Shaping a minibinder against a dihydrofolate reductase

The starting design was an 86-residue helical minibinder that rested its first and third helices on dihydrofolate reductase 1 from Haloarcula marismortui and tucked its C-terminal tail into the enzyme. All structures and binding effects described here were computed, and would need experiments to confirm them.

Target sequence: MTMIPDTELVLVVAADENNVIGLDGGVPWHYPEDVRQYKNRIAGHPIILGRRTFESMKPIPDCYTVVLTSDDRRSADSETVEYATTPQIAVEAAARAGASGAFAGDSAGADSSPPVTYVIGGEAVYDLFLPFAGRVFLSRIHEHNEGDRYFPDLGAEWTELSREPHDGFDVIEYEQASPRPLDDL

Starting binder: MSREELIKEAKERLKKIWEDIKEYGENLDEEDEKEAEEFIDEFIEYLEKKGLDPDDPEQKKLFEKLTRKAIYKLQKMFGFHYPPAA

Co-folded model of the target and the binder:
Amino acid sequence: MTMIPDTELVLVVAADENNVIGLDGGVPWHYPEDVRQYKNRIAGHPIILGRRTFESMKPIPDCYTVVLTSDDRRSADSETVEYATTPQIAVEAAARAGASGAFAGDSAGADSSPPVTYVIGGEAVYDLFLPFAGRVFLSRIHEHNEGDRYFPDLGAEWTELSREPHDGFDVIEYEQASPRPLDDL
Amino acid sequence: MSREELIKEAKERLKKIWEDIKEYGENLDEEDEKEAEEFIDEFIEYLEKKGLDPDDPEQKKLFEKLTRKAIYKLQKMFGFHYPPAA
């Protein structure tokens, strides 16, 4: 049996005061500073996202990208993109990429923490992985919009670690002490 | 607000998005600018031909939806990623 390397799942999401994360296939706000900060955060890491989210954006070349889709007819035409048909396959692919050094982020040093895999949406993918995530980076957008996709309210098991204010939004880091084990996927 | 004013506003929104893409984007060149300007012009011509009545609430909602989708496409054309788009 080949050992699957450990990884920490961390969600990255922007949601407004109504918990809206999408409207008509995009977001109903425009904060370029938030776009820059999320890209800086995920750079050099494996990422997991849904097929619709992947199709709505250009590939991010600094990330190993794992696309979660039930469609097994898909295959990657890039060395940094992989399709996964189940959540467990997706996490295993991301964990292997994180162990490779090229996508280990800052965890390649003496730090005993596992490499981080970021989960970047959409709605179904956030709902799926939230119980298994150790942390969430939430950009709270100071707007109230209509939407058709939502991020769930975080329950009492989530603790705010930090809050970085910006013009029009805050970046908030949350953690939970006992995420579900990845083997439960 | 008149139909002409709504179309002018939509064009101004798209131009502002493009200016922000230029400010935060990297490796954009003169061909990228031409592509963005052609896209904006084509979308505005499309809106003009659509003939939407701004006094009809459903047609006004369609106007806004079409403009939002154009903004998203402009963002995608130049790799201006925003993760929860789905």
């Amino acid at each position: 049996m080949t050992m699957i390397p450990d990884t920490e799942l961390v969600l990255v999401v922007a949601a407004d005061e109504n918990n809206v994360i999408g409207l008509d296939g995009g977001v109903p706000w425009h904060y370029p500073e938030d776009v820059r900060q999320y890209k800086n955060r995920i750079a050099g890491h494996p990422i997991i996202l849904g097929r619709r989210t992947f199709e709505s954006m250009k590939p991010i070349p600094d990330c190993y990208t794992v696309v979660l889709t039930s469609d097994d007819r898909r295959s990657a035409d890039s060395e940094t993109v992989e399709y996964a048909t189940t959540p467990q396959i997706a996490v295993e692919a991301a964990a292997r990429a994180g162990a490779s050094g090229a996508f280990a982020g800052d965890s390649a040093g003496a730090d005993s923490s596992p490499p981080v895999t970021y989960v970047i949406g959409g709605e179904a993918v956030y709902d799926l992985f939230l119980p298994f995530a150790g942390r969430v980076f939430l950009s709270r957008i100071h707007e109230h919009n209509e939407g058709d996709r939502y991020f769930p309210d975080l329950g009492a098991e989530w603790t705010e670690l930090s809050r970085e204010p910006h013009d029009g939004f805050d970046v908030i880091e949350y953690e939970q002490a006992s995420p579900r084990p990845l083997d439960d996927l | 607000m008149s139909r002409e004013e709504l179309i002018k506003e939509a064009k101004e929104r798209l131009k502002k998005i493009w200016e922000d893409i230029k400010e935060y984007g990297e490796n954009l060149d003169e061909e990228d600018e031409k592509e963005a300007e052609e896209f904006i012009d084509e979308f505005i011509e499309y809106l003009e031909k659509k003939g939407l009545d701004p006094d009809d609430p459903e047609q006004k909602k369609l106007f806004e939806k079409l403009t939002r989708k154009a903004i998203y496409k402009l963002q995608k054309m130049f790799g201006f990623h925003y993760p929860p788009a789905a």

The binder's first helix lay against target His30, Pro32 and Arg36, while its third followed the target loop from Leu23 to Val27. In the tail, Tyr82 hydrogen-bonded to target Trp29 and Asp34, and Pro83 and Pro84 reached target Ile120 and Ile21, respectively.

Round 1 changed the binder's leucine 6 to alanine, isoleucine 17 to valine and glutamine 75 to glutamate. Our model estimated that these mutations diminished binding, and they were dropped. Ala6 had no lasting target contact, Val17 still touched target His30, and Glu75, on the third helix, gained a hydrogen bond to that histidine. However, binder Arg68 lost its salt bridge to target Asp24, which may have outweighed the gain.

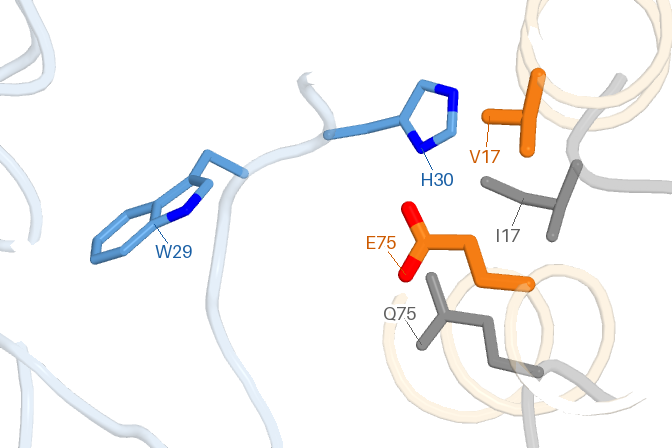
Glutamine 75 to glutamate and isoleucine 17 to valine near target Trp29 and His30, with old side chains gray, new ones orange and target residues blue. These views use one predicted model apiece and draw its polar contacts as dashes; the text follows the consensus of the predictions, so the two can differ.

Round 2 tried tyrosine 72 to asparagine, glutamine 75 to glutamate and histidine 81 to glutamine: predicted to be on par with the starting design, which stayed. Asn72 traded the ring's broad contact with the target loop for a hydrogen bond to the backbone of target Val27. Glu75 again bonded to target His30, and Gln81 kept the backbone bond to target Tyr38. New polar contacts perhaps offset the lost packing.

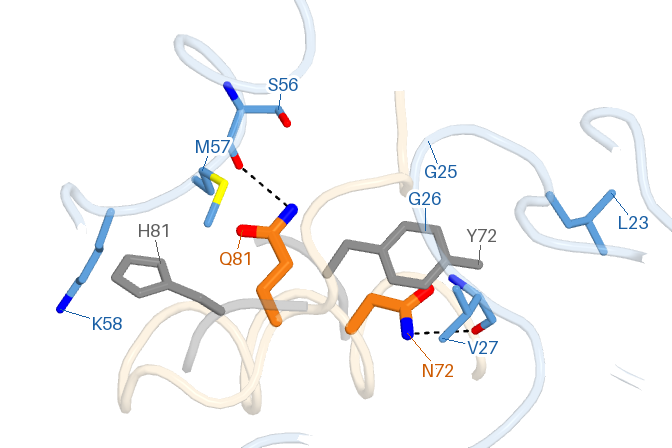
Histidine 81 to glutamine and tyrosine 72 to asparagine, with target Leu23, Val27, Ser56 and Lys58.

Round 3 combined arginine 13 to leucine, isoleucine 17 to valine, tyrosine 72 to asparagine and tyrosine 82 to serine. The variant's affinity was estimated to be close to the starting design's, and it was not kept. Position 13 lay outside the interface. Ser82 retained contact with target Val27 and a hydrogen bond to Trp29 but gave up Ala14, Asp34 and Val35, suggesting that the tyrosine ring mattered less than its many contacts implied.

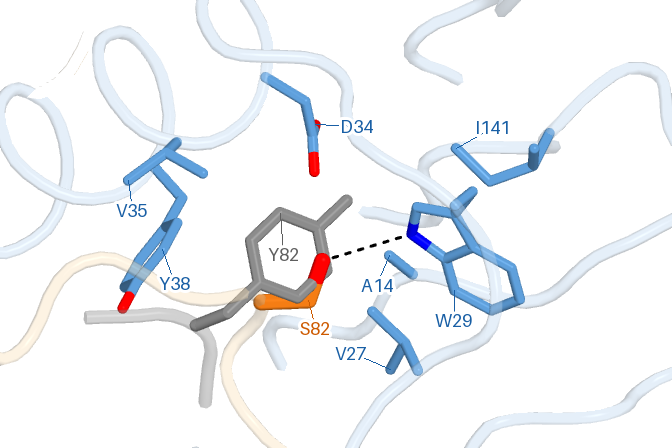
Tyrosine 82 to serine among target Ala14, Val27, Trp29 and Asp34.

Round 4, with tyrosine 24 to serine, phenylalanine 80 to asparagine, histidine 81 to glutamate and tyrosine 82 to tryptophan, was worth a look because it hardly moved predicted binding. The larger Trp82 reached target Val12 and Val13, while Ser24 lost packing against target Arg36 and Asn80 left target Val35. Extra burial in one place may have balanced losses elsewhere. The starting design remained the best so far.

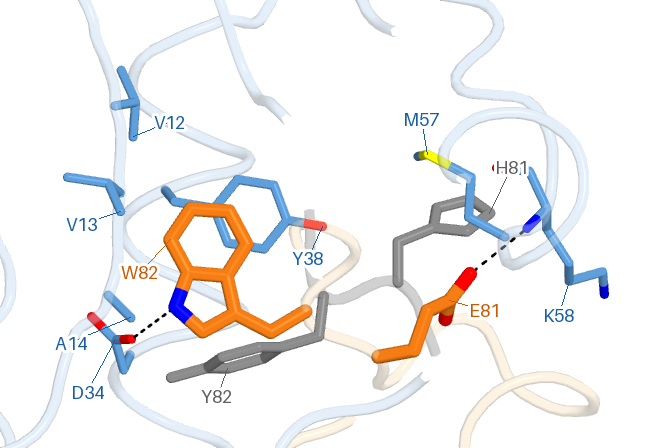
Tyrosine 82 to tryptophan and histidine 81 to glutamate, with target Val12, Val13, Asp34 and Tyr38.

Round 5 changed lysine 65 to arginine, tyrosine 72 to asparagine and glutamine 75 to glutamate, all on the third helix. The model estimated weaker binding, so the set was discarded. Arg65 formed a salt bridge with target Asp24, and the other two bonded as in round 2. Binder Lys69 and Met77 lost hydrogen bonds to the target, but they had also done so in round 3, so the contacts did not clearly explain the decline.

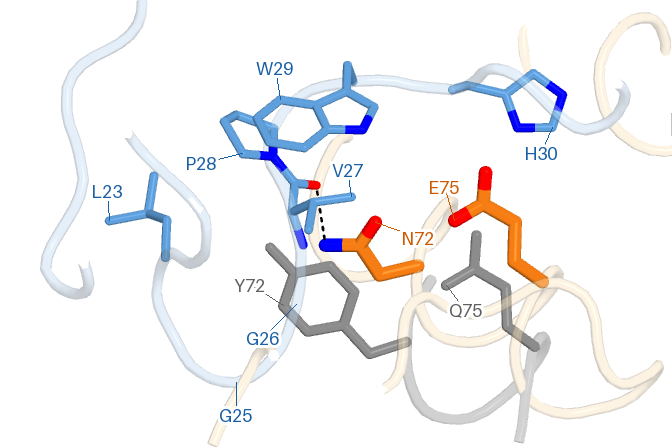
Tyrosine 72 to asparagine and glutamine 75 to glutamate beside target Gly26, Val27 and His30.

Round 6 tried phenylalanine 80 to methionine, histidine 81 to glutamine and proline 84 to glycine in the tail: likely a better binder, by prediction, and the new best design so far. Met80 stayed against target Pro32, and Gln81 preserved the histidine's contacts. Gly84 exchanged packing against target Ile21 for a backbone-to-backbone hydrogen bond with target Ile120. Glycine has the amide hydrogen and flexibility that proline lacks, a plausible reason for the gain, although the three mutations were not separated.

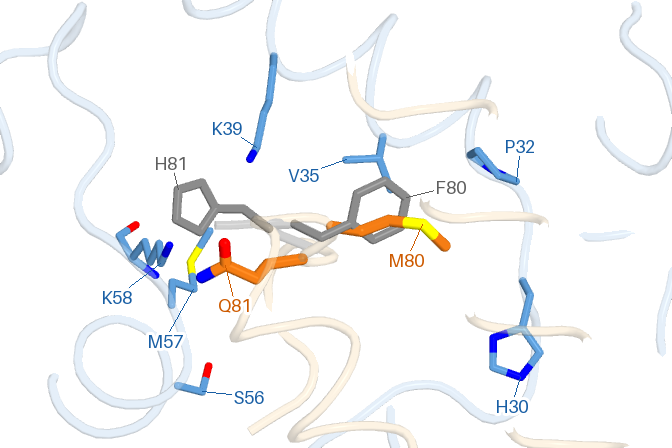
Histidine 81 to glutamine and phenylalanine 80 to methionine near target Pro32, Val35, Met57 and Lys58.

Round 7 added leucine 62 to glutamate, tyrosine 72 to asparagine, glutamine 75 to glutamate and tyrosine 82 to serine. Affinity was estimated to be higher than that of the round 6 design, and all four were carried forward. Glu62 made no stable target contact, Asn72 bonded to the backbone of target Val27, and Glu75 added packing to an existing bond with target His30. Ser82 touched only target Val27, while binder Pro83 gained target Val12. These three interface mutations had brought no improvement in earlier combinations, so their value may have depended on the remodelled tail.

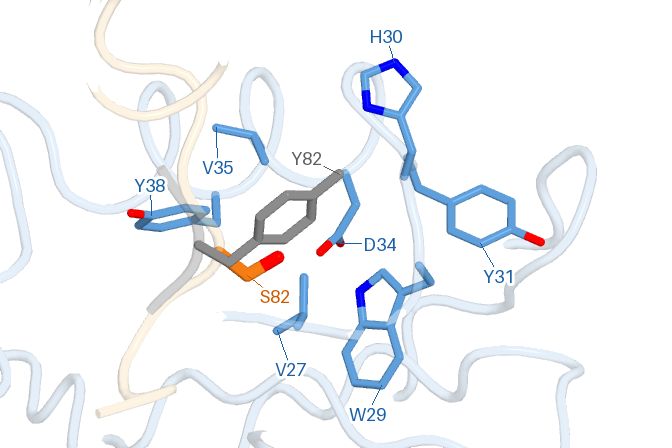
Tyrosine 82 to serine with target Val27, Trp29, Tyr31 and Val35.

Round 8, with aspartate 29 to asparagine, proline 54 to leucine, lysine 65 to arginine and alanine 86 to valine, left computed binding about where it was and was not adopted. The first two sat in loops outside the interface, and Arg65 only grazed target Asp24. Val86 added contacts with target Gly25 and Thr53, perhaps offset by hydrogen bonds lost from binder Lys76 and Gln81.

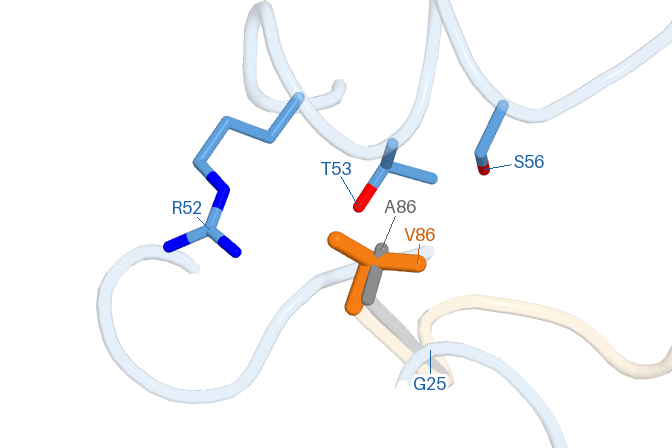
Alanine 86 to valine near target Gly25, Arg52 and Thr53.

Round 9 paired glutamine 81 to threonine with alanine 86 to valine. Our model estimated no real change in binding, and neither was kept. The shorter Thr81 held its backbone bond to target Tyr38 but lost target Ser56, Met57 and Lys58. Val86 spread from target Arg52 onto Gly25 and Ser56, possibly compensating.

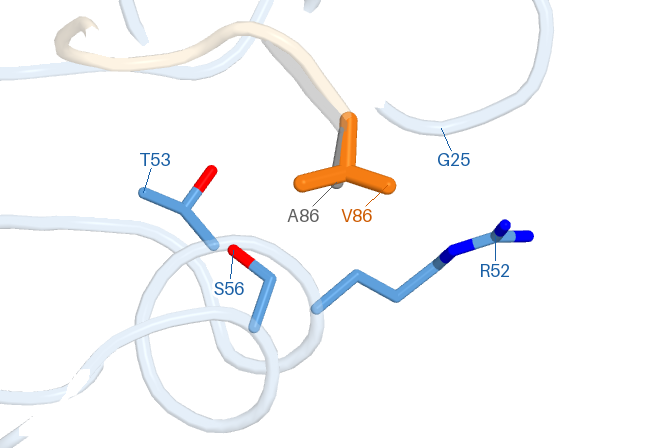
Alanine 86 to valine beside target Gly25, Arg52 and Ser56.

Round 10 tried isoleucine 17 to methionine, tyrosine 24 to glutamate and alanine 85 to leucine: predicted to bind more poorly than the round 7 design, which stayed. Met17 gained target Pro32, and Leu85 gained target Ser56 and Met57. Yet Glu24 put a negative charge beside target Glu33, and binder Asp20 lost its hydrogen bond to target His30. Either could have cost more than the added packing returned.

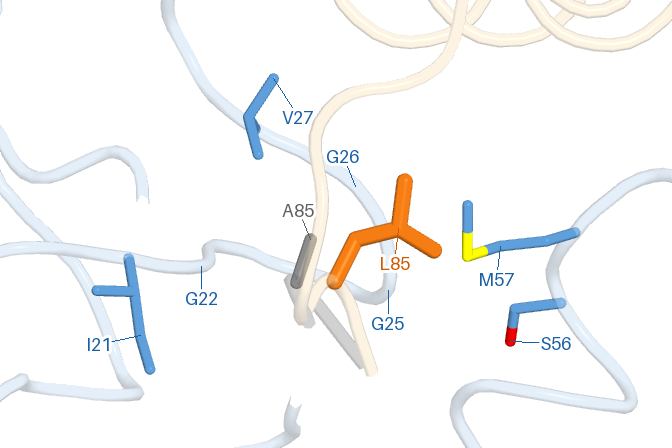
Alanine 85 to leucine with target Gly26, Ser56 and Met57.

Round 11 combined aspartate 20 to asparagine, glutamate 23 to glutamine, arginine 68 to methionine and glycine 84 to threonine. Estimated affinity was far lower than that of the best design so far, and the variant was rejected. Position 23 remained peripheral, but Asn20 lost the hydrogen bond to target His30, and uncharged Met68 could not keep the salt bridge to target Asp24. Thr84 found new partners, including target Ala14 and Ile21, while losing the backbone bond to Ile120. Any of these lost polar links might have contributed.

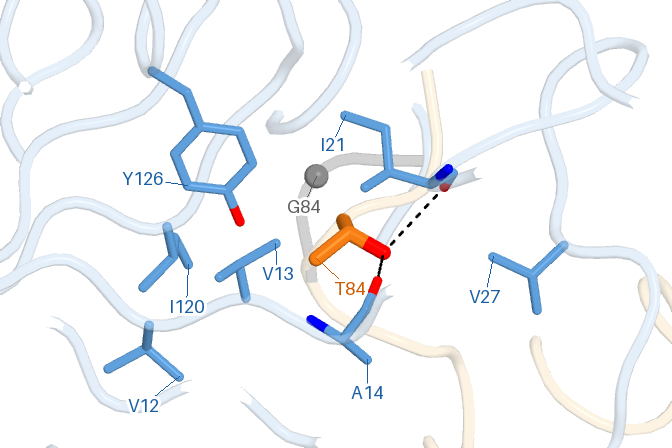
Glycine 84 to threonine among target Ala14, Ile21, Ile120 and Tyr126.

Round 12, with asparagine 27 to glycine, glutamate 38 to lysine and lysine 65 to arginine, was instructive because it did not appreciably shift modelled binding. Binder positions 27 and 38 had no persistent target contact, and arginine, like lysine, merely brushed target Asp24. Even a charge reversal seemed tolerable outside the interface. None was retained.

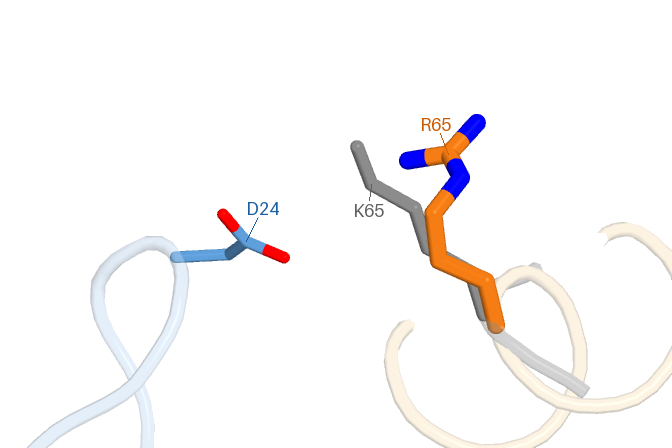
Lysine 65 to arginine beside target Asp24.

Round 13 changed methionine 80 to phenylalanine, serine 82 to tyrosine, glycine 84 to proline and alanine 85 to serine, largely restoring the original tail. The model estimated greatly diminished binding, so the round 7 design stood. Phe80 matched methionine's contacts, Tyr82 regained broad packing, and Ser85 moved from target Gly26 to Arg149. Pro84 lost the bond to target Ile120 and lay instead against Thr53, Ser56 and Met57. As in round 11, binder Asp20 also lost its bond to target His30, so position 84 was a likely but unproven cause.

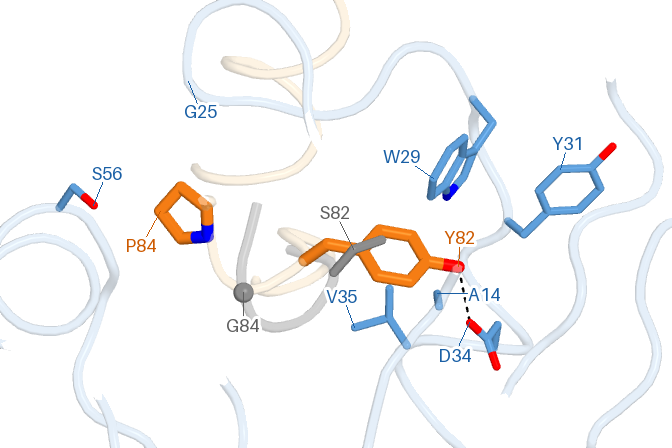
Serine 82 to tyrosine and glycine 84 to proline near target Ala14, Trp29, Asp34 and Ser56.

Round 14 tried isoleucine 17 to valine and leucine 28 to tyrosine: expected to bind better than the best design so far, and both were kept. Val17 touched target His30 just as isoleucine had, while Tyr28, in a binder loop, had no lasting target contact. Binder Glu75 even lost some packing against His30, so the contacts left this gain unexplained.

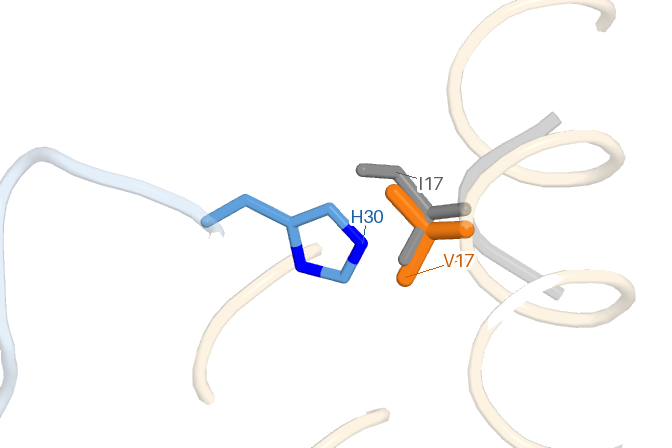
Isoleucine 17 to valine beside target His30.

The round 14 design was the best overall, with a confidently modelled interface and far better predicted binding than the start. It carried the mutations of rounds 6, 7 and 14.

Final binder: MSREELIKEAKERLKKVWEDIKEYGENYDEEDEKEAEEFIDEFIEYLEKKGLDPDDPEQKKEFEKLTRKAINKLEKMFGMQSPGAA

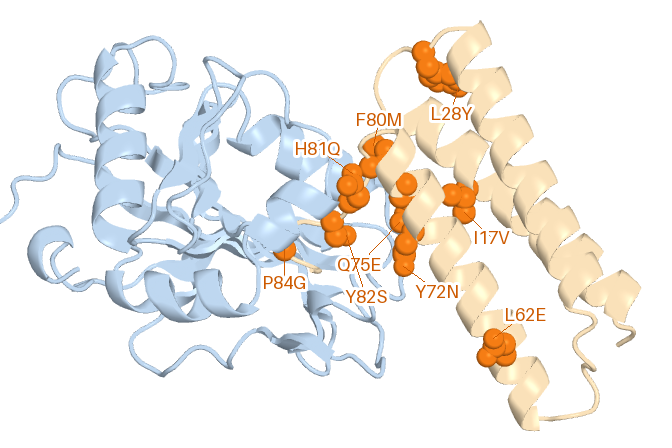
The final complex, with the target pale blue, the binder pale orange and side chains that differ from the start as orange spheres.

For this target, the predictions favored helices held by well-placed polar side chains: acidic Asp20 and Glu75 at target His30, positive Arg68 at target Asp24, and the Asn72 amide at the backbone of target Val27. Around these, hydrophobic Val17, aromatic Tyr24 and flexible Met80 covered the target patch formed by His30, Pro32 and Val35.

In the tail, they favored backbone hydrogen bonds, from Gln81 to target Tyr38 and from Gly84 to target Ile120, with a small serine at 82 and Pro83 against target Val12, Val13 and Tyr38. They disfavored combinations that replaced binder Gly84, neutralized Asp20 and Arg68, or placed an acid beside target Glu33. Since mutations always came in groups, these assignments remained inferences, but variants with bulkier side chains at binder positions 82, 85 or 86 repeatedly gained contacts without gaining predicted affinity.